Student: What is the target here, and what are we trying to improve?

Tutor: The target is a bacterial cytoplasmic protein, and the binder is a 74-residue minibinder. The question is which mutations make the binder suit its site better. Every structure here is a computed model, and every binding effect is a computational prediction, not a measurement.

Target sequence: MNKDREKVLNRLKRIEGQIRGLQRLVESGAPCVDVITQMSAVTSAMKKTAGVIIVNNMNKCIHEVSENPEVRQKEFQMALMRFIDLS

Starting binder sequence: PITPRDLFDTPEDALEFLRETAADVLGDGEFSSERQRRIDAVVLEYYLEIFERSEAPELRRAAEEFAEAYRRSQ

Structure prediction before any mutation:
């Protein structure tokens, strides 16, 4: 379908698998460091996926919404600030 | 001991994860801060050790390649 959407979905599917791995670690009573390290990997992957989404929306706003670029730029800036706060 | 199968659904997912994490640590990563790169480096070291012991030859070879690159970057 859309290449940008497919790229995001593939990243999310890999994250889903890593969360299942995290569940297995918790269920098996793995040491705290193993659980936290896998969780850190998931968190990093989520932030990178958000970055991809933000870049995709920035390009779309520039290309598709020429009559009200100020409104779209503000919406993008707010999304970016939310992403930064999550880090 | 923990194996890549404990952490990922498929060897392909494990390989893509390692490639992305290594790229983040070695300077090609997207949307990384210096603090995030330090976290990713700790994560990379953890997974390199696990992948080096994998039964899957492709994962072992990837781990060996990135471990060497990482040591050179130190």
């Amino acid at each position: 379908m859309n290449k940008d959407r497919e790229k995001v979905l593939n990243r999310l599917k890999r994250i889903e698998g890593q969360i299942r791995g995290l569940q297995r670690l918790v269920e098996s009573g793995a040491p705290c460091v193993d659980v936290i390290t896998q969780m850190s990997a998931v968190t990093s992957a989520m932030k990178k996926t958000a970055g991809v989404i933000i870049v995709n929306n920035m390009n779309k706003c520039i290309h598709e919404v020429s009559e009200n670029p100020e409104v779209r730029q503000k919406e993008f800036q707010m999304a970016l600030m939310r992403f930064i706060d999550l880090s | 001991p923990i194996t890549p199968r404990d952490l990922f659904d498929t060897p392909e997912d494990a390989l893509e994860f390692l490639r992305e994490t290594a790229a983040d640590v070695l300077g090609d990563g997207e949307f990384s801060s210096e603090r995030q790169r330090r976290i990713d480096a700790v994560v990379l070291e953890y997974y390199l050790e696990i992948f080096e012991r994998s039964e899957a030859p492709e994962l072992r070879r990837a781990a060996e390649e990135f471990a060497e690159a990482y040591r050179r970057s130190q």

Student: What does the target's site look like?

Tutor: It is mostly helical and strongly basic, with R11, R14, R20, R24, K47 and K48 all on the target. Among these charges lie less polar spots such as L25 and A41, and polar residues such as Q18, Q38 and S44. The binder meets it with an N-terminal loop and two helices.

Student: The first step is D24T, in the binder's first helix. D24 forms a salt bridge with target K48. What does losing that charge do?

Tutor: The mutation is predicted to stabilize the complex, so D24T is carried forward. T24 gives up the salt bridge but still packs against K48 and hydrogen-bonds to it. Binder E20 also gains packing on K48. A small polar side chain evidently suits this spot, though the contacts alone don't show why it beats aspartate.

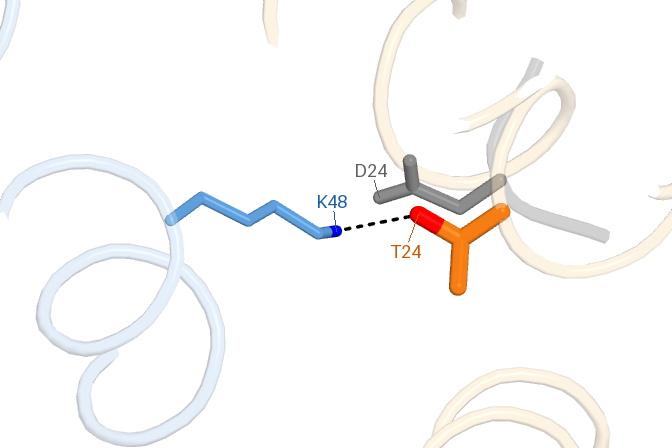
D24T in close-up, with the old side chain in gray, the new one in orange and target residue K48 in blue. In every panel, a dashed line is a polar contact in that particular model; the text goes by what most predictions agree on, which may be fewer bonds.

Student: The next step combines E20R and T21K in the first helix with F31Y in a loop. How does that trio do?

Tutor: It is expected to hurt badly, and the best design so far stays. The model no longer places the binder reliably. Before the change, E20 forms salt bridges with target R11 and R14, while F31 packs around G51, V52 and V55. R20 would put positive charge near those arginines, a likely problem, but the three mutations can't be separated.

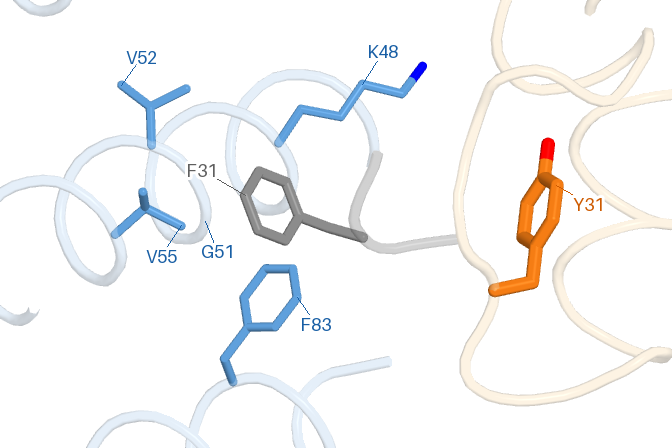
F31Y laid onto the earlier design's pose, near target residues V52, V55 and F83.

Student: What about E20Q, Q36F and V43M together? The last two are in the second helix.

Tutor: Predicted binding is sharply reduced, so none is kept. Q36 hydrogen-bonds to target S44 and K47, and V43 packs on A41; no dependable arrangement replaces those contacts. Q20 lacks the charge that pairs with R11 and R14, and F36 can't hydrogen-bond through its side chain. Either could contribute, but the step doesn't say which matters.

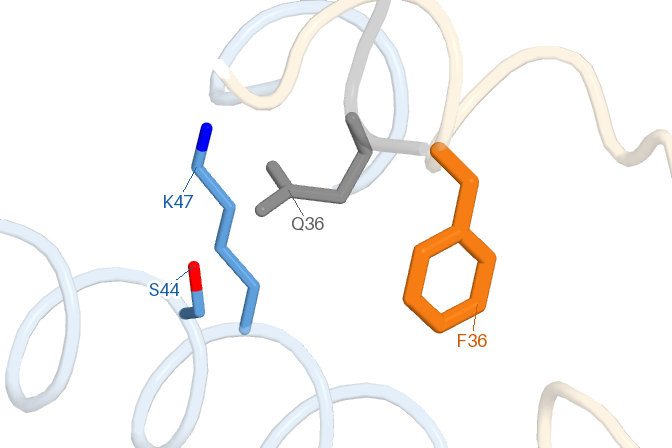
Q36F laid onto the earlier design's pose, beside target residues S44 and K47.

Student: Now a single mutation, F17D. F17 sits in the first helix, against target Q18 and A41. Does an acid work there?

Tutor: Not in this background: the change is predicted to destabilize the complex severely, and F17 stays. No trustworthy pose remains. The likely cost is the loss of a large nonpolar side chain from its packing on Q18 and A41.

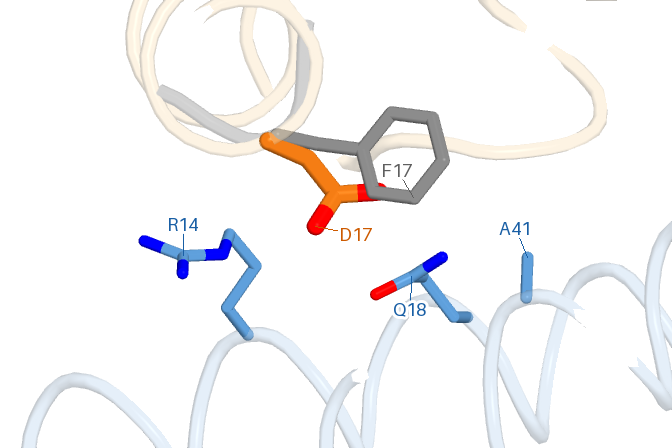
F17D laid onto the earlier design's pose, with target residues R14, Q18 and A41.

Student: Next come I2V, in the N-terminal loop, and D40S, in the second helix. Both look modest.

Tutor: Even so, predicted affinity is far lower, and the best design so far is unchanged. I2 packs on target L25 and D34; D40 hydrogen-bonds to S44 and forms a salt bridge with K48. Serine can't supply that charge, which may explain part of the loss. The effect of I2V remains unresolved.

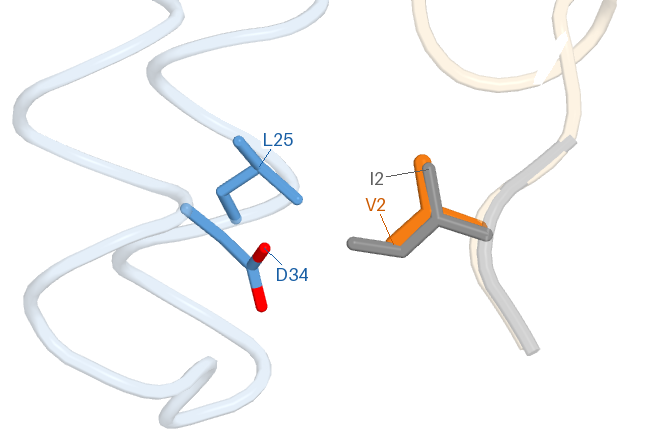
I2V laid onto the earlier design's pose, beside target residues L25 and D34.

Student: F17D returns, this time with R5S in the loop and Y47W in the second helix. Does the company change anything?

Tutor: Yes, predicted binding is improved, and all three mutations are carried forward. D17 now packs on target R14 and forms a salt bridge with it, a natural match of opposite charges. W47 keeps the packing on A41 but loses Y47's hydrogen bond to Q38, and S5 touches R24 as lightly as R5 did. Since F17D fails alone, its partners must matter, but we can't tell whether one or both are needed.

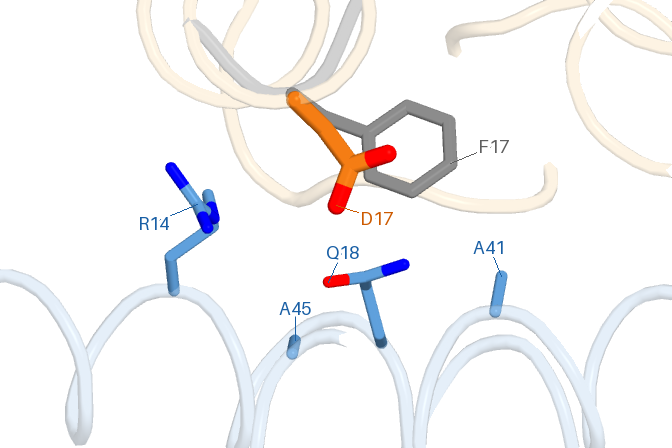
F17D in close-up, with target residues R14, Q18, A41 and A45.

Student: V42P and Y46S both fall in the second helix. Y46 hydrogen-bonds to target D34 and packs on D34 and T37. Isn't that a lot to give up?

Tutor: It looks so, yet the pair is expected to help, and both mutations join the best design so far. S46 only grazes T37, and position 42 has no steady target contact before or after. Elsewhere, the backbones of S5 and L7 gain hydrogen bonds to R24 and Q38, while R35 comes close to the like-charged K47. The backbone bonds may compensate, but the contacts don't settle it.

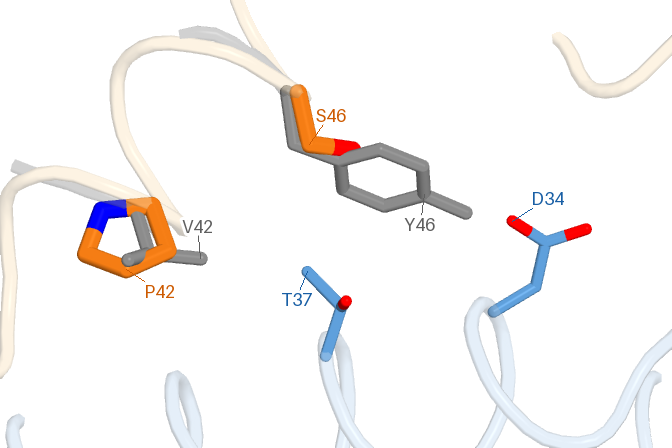
V42P and Y46S in close-up, near target residues D34 and T37.

Student: What happens with L7Q, in the N-terminal loop, plus T21Q in the first helix?

Tutor: The pair is predicted to destabilize the complex strongly, and it is dropped. L7 packs on target L25 and Q38, and its backbone hydrogen-bonds to Q38; T21 merely brushes K48. With both changed, the modelled pose is unreliable. A polar side chain beside L25 is a plausible cause, though not one this pair isolates.

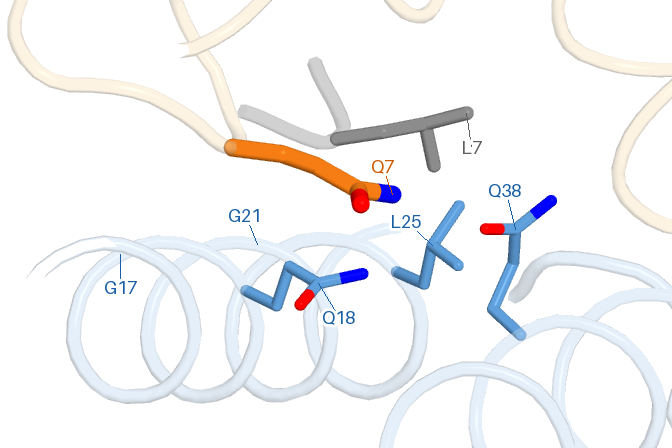
L7Q in close-up, with target residues L25 and Q38 among its surroundings.

Student: Then L7T by itself should be informative. Is threonine acceptable?

Tutor: Predicted affinity is lower, though the drop is less severe than for the previous pair, and L7 is retained. T7 still packs on Q38 but loses both the contact with L25 and the backbone hydrogen bond to Q38. Threonine is smaller and more polar than leucine, which fits the lost packing on L25.

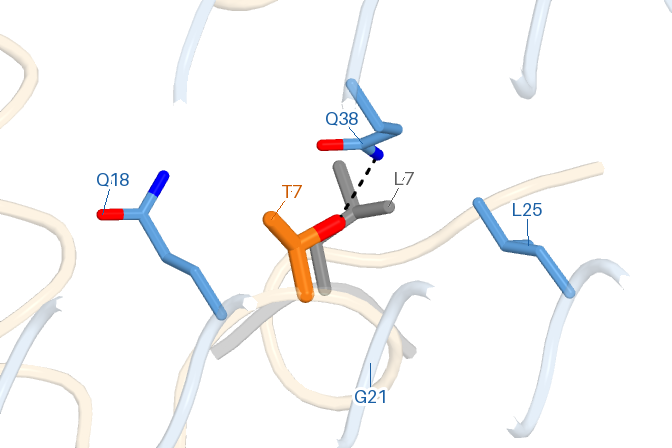
L7T in close-up, near target residues Q18, G21, L25 and Q38.

Student: The next step has T21S, Q36D and V43T. Could D36 pair with target K47?

Tutor: Opposite charge makes that conceivable, but the set is expected to hurt greatly, and nothing is kept. No reliable pose shows such a pair. The best design so far has Q36 hydrogen-bonded to S44 and K47, and V43 packed on S40 and A41. V43T makes a nonpolar contact more polar, one possible cost among three mutations.

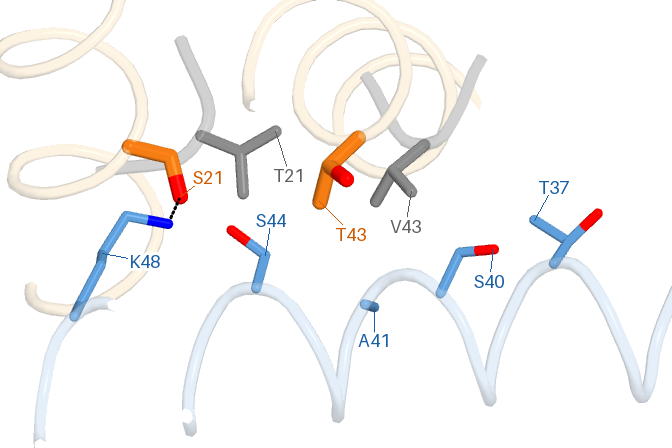
T21S and V43T in close-up, with target residues S40, A41 and K48 among those shown.

Student: D17E lengthens the acid facing target R14, and E30L changes a loop residue with no steady target contact. What do they do together?

Tutor: They are predicted to stabilize the complex, and both are carried forward. E17 preserves the salt bridge with R14, so the negative charge stays matched. S46 and W47 each gain a hydrogen bond to Q38, while L7 loses its backbone bond to Q38 and E20 its salt bridge with R14. L30 still makes no steady contact, so the contacts don't reveal its share.

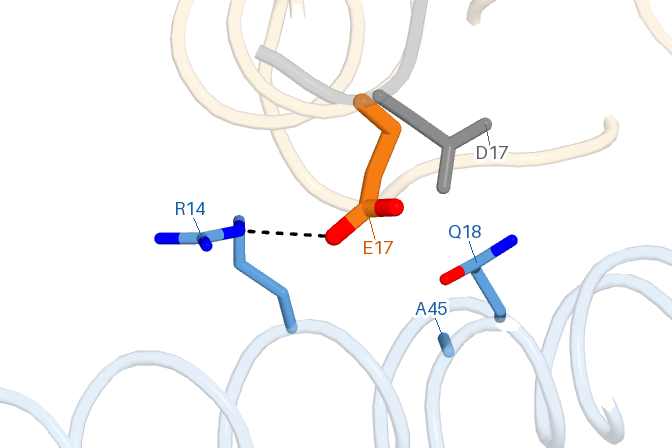
D17E in close-up, beside target residues R14, Q18 and A45.

Student: Now F8V in the loop, with T21Q and T24W in the first helix. Can a bigger residue at 24 grip K48 better?

Tutor: Predicted binding is much reduced, so the trio is rejected. W24 still packs on K48 but lacks T24's hydrogen bond. V8 stays against Q18 and gains a backbone hydrogen bond to R24, while L7 loses its packing on L25. That lost nonpolar contact may contribute, but several contacts are gained too, so the size of the drop isn't fully explained.

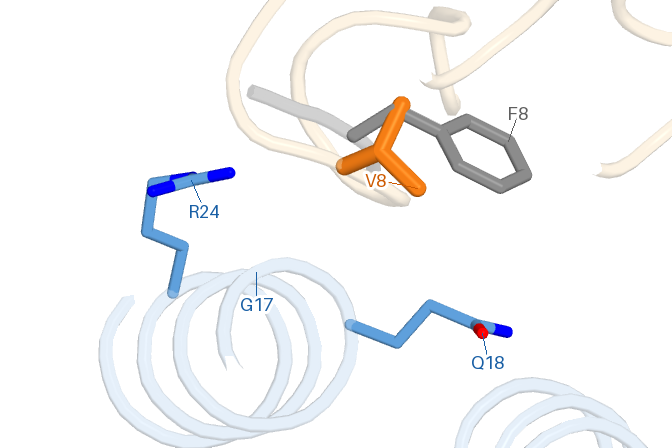
F8V in close-up, near target residues G17, Q18 and R24.

Student: How about I2K in the loop, E16P in the first helix and Q36L in the second?

Tutor: Together they are expected to hurt severely, and the best design so far stands. I2 packs on target L25 and D34, E16 on R14, and Q36 hydrogen-bonds to S44 and K47. None of these contacts can be relied on afterward. L36 has no side-chain polarity to replace Q36's bonds, a likely but unisolated cost.

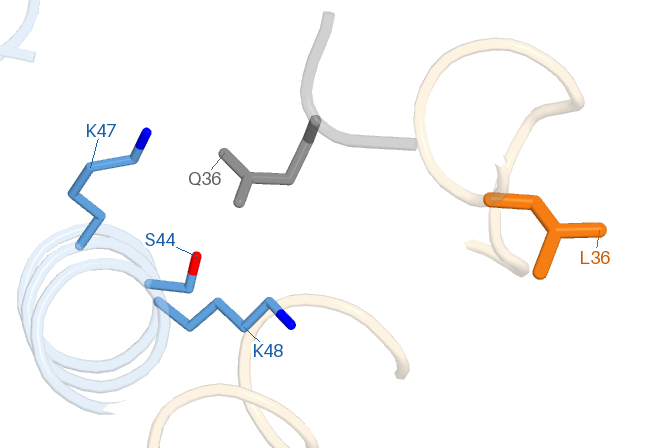
Q36L laid onto the earlier design's pose, with target residues S44, K47 and K48.

Student: E17L and D40G remove two acids, one from each helix. Does the site miss them?

Tutor: It seems to: predicted affinity falls steeply, and both acids stay. E17 forms a salt bridge with target R14, and D40 with K48, alongside a hydrogen bond to S44. Neither leucine nor glycine can supply the missing charge. The model finds no dependable pose, and the two losses can't be weighed separately.

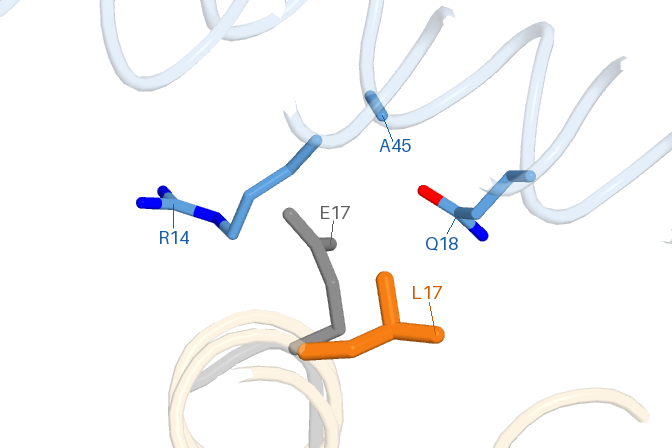
E17L laid onto the earlier design's pose, beside target residues R14, Q18 and A45.

Student: E16D keeps an acid, Q36E adds one, and P42F puts an aromatic in the second helix. Is more negative charge useful?

Tutor: Not in this combination, which is predicted to destabilize the complex strongly and isn't adopted. D16 gains a salt bridge with R14, but E36 loses the hydrogen bonds to S44 and K47 and only skims K47. F42 barely reaches T37, as P42 did. Losing Q36's polar contacts may outweigh the new salt bridge, though the mutations remain entangled.

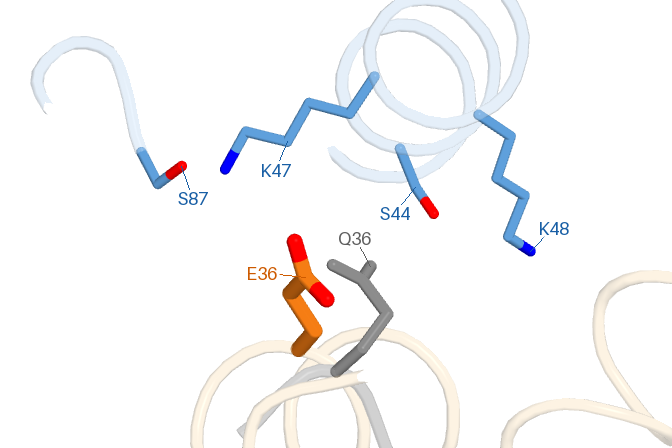
Q36E in close-up, near target residues S44, K47, K48 and S87.

Student: And L7D, D9Y and E16Y? D9 is the loop acid that forms a salt bridge with target R20.

Tutor: Predicted binding is drastically reduced, and all three are discarded. The modelled interface loses its reliable placement. D7 puts charge where L7 packs on L25 and Q38, while Y9 lacks the negative charge that pairs with R20. Both are plausible costs, but E16Y changes the contact with R14 as well.

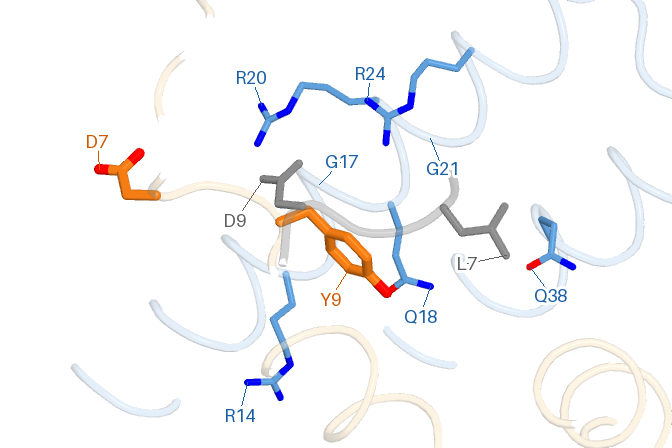
L7D and D9Y laid onto the earlier design's pose, with target residues R20, R24 and Q38 among those drawn.

Student: So which design comes out on top?

Tutor: The one reached with D17E and E30L. It also carries D24T, R5S, Y47W, V42P and Y46S, and its predicted affinity is far higher than the starting design's.

Final binder sequence: PITPSDLFDTPEDALEELRETAATVLGDGLFSSERQRRIDAPVLESWLEIFERSEAPELRRAAEEFAEAYRRSQ

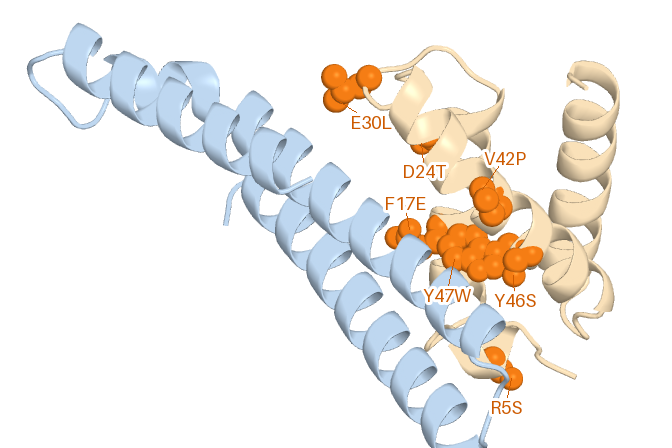
The whole final complex, with the target in pale blue, the binder in pale orange and the changed side chains as orange spheres.

Student: What does this target want from a binder?

Tutor: The predictions favor leucine at position 7, against L25 and Q38. This is the clearest lesson, because L7T hurts alone; L7Q and L7D also fail, in company. They favor an acid at 17 facing R14, but only in a suitable background, since F17D fails by itself.

Elsewhere the evidence is shared between mutations. It supports keeping acids at 9, 20 and 40, near R20, R11 and K48, and nonpolar I2, F8 and V43 in their packing positions. Q36 should stay a neutral, hydrogen-bonding residue: phenylalanine, leucine, aspartate and glutamate all appear in failed combinations. At 24, small, polar threonine beats aspartate directly, while tryptophan appears only in a failed trio.

Avoid trading away acids that face the basic surface, or putting polar or charged side chains where L7 packs. Don't judge by contact loss alone, either: Y46S gives up contacts, yet its step with V42P is expected to help.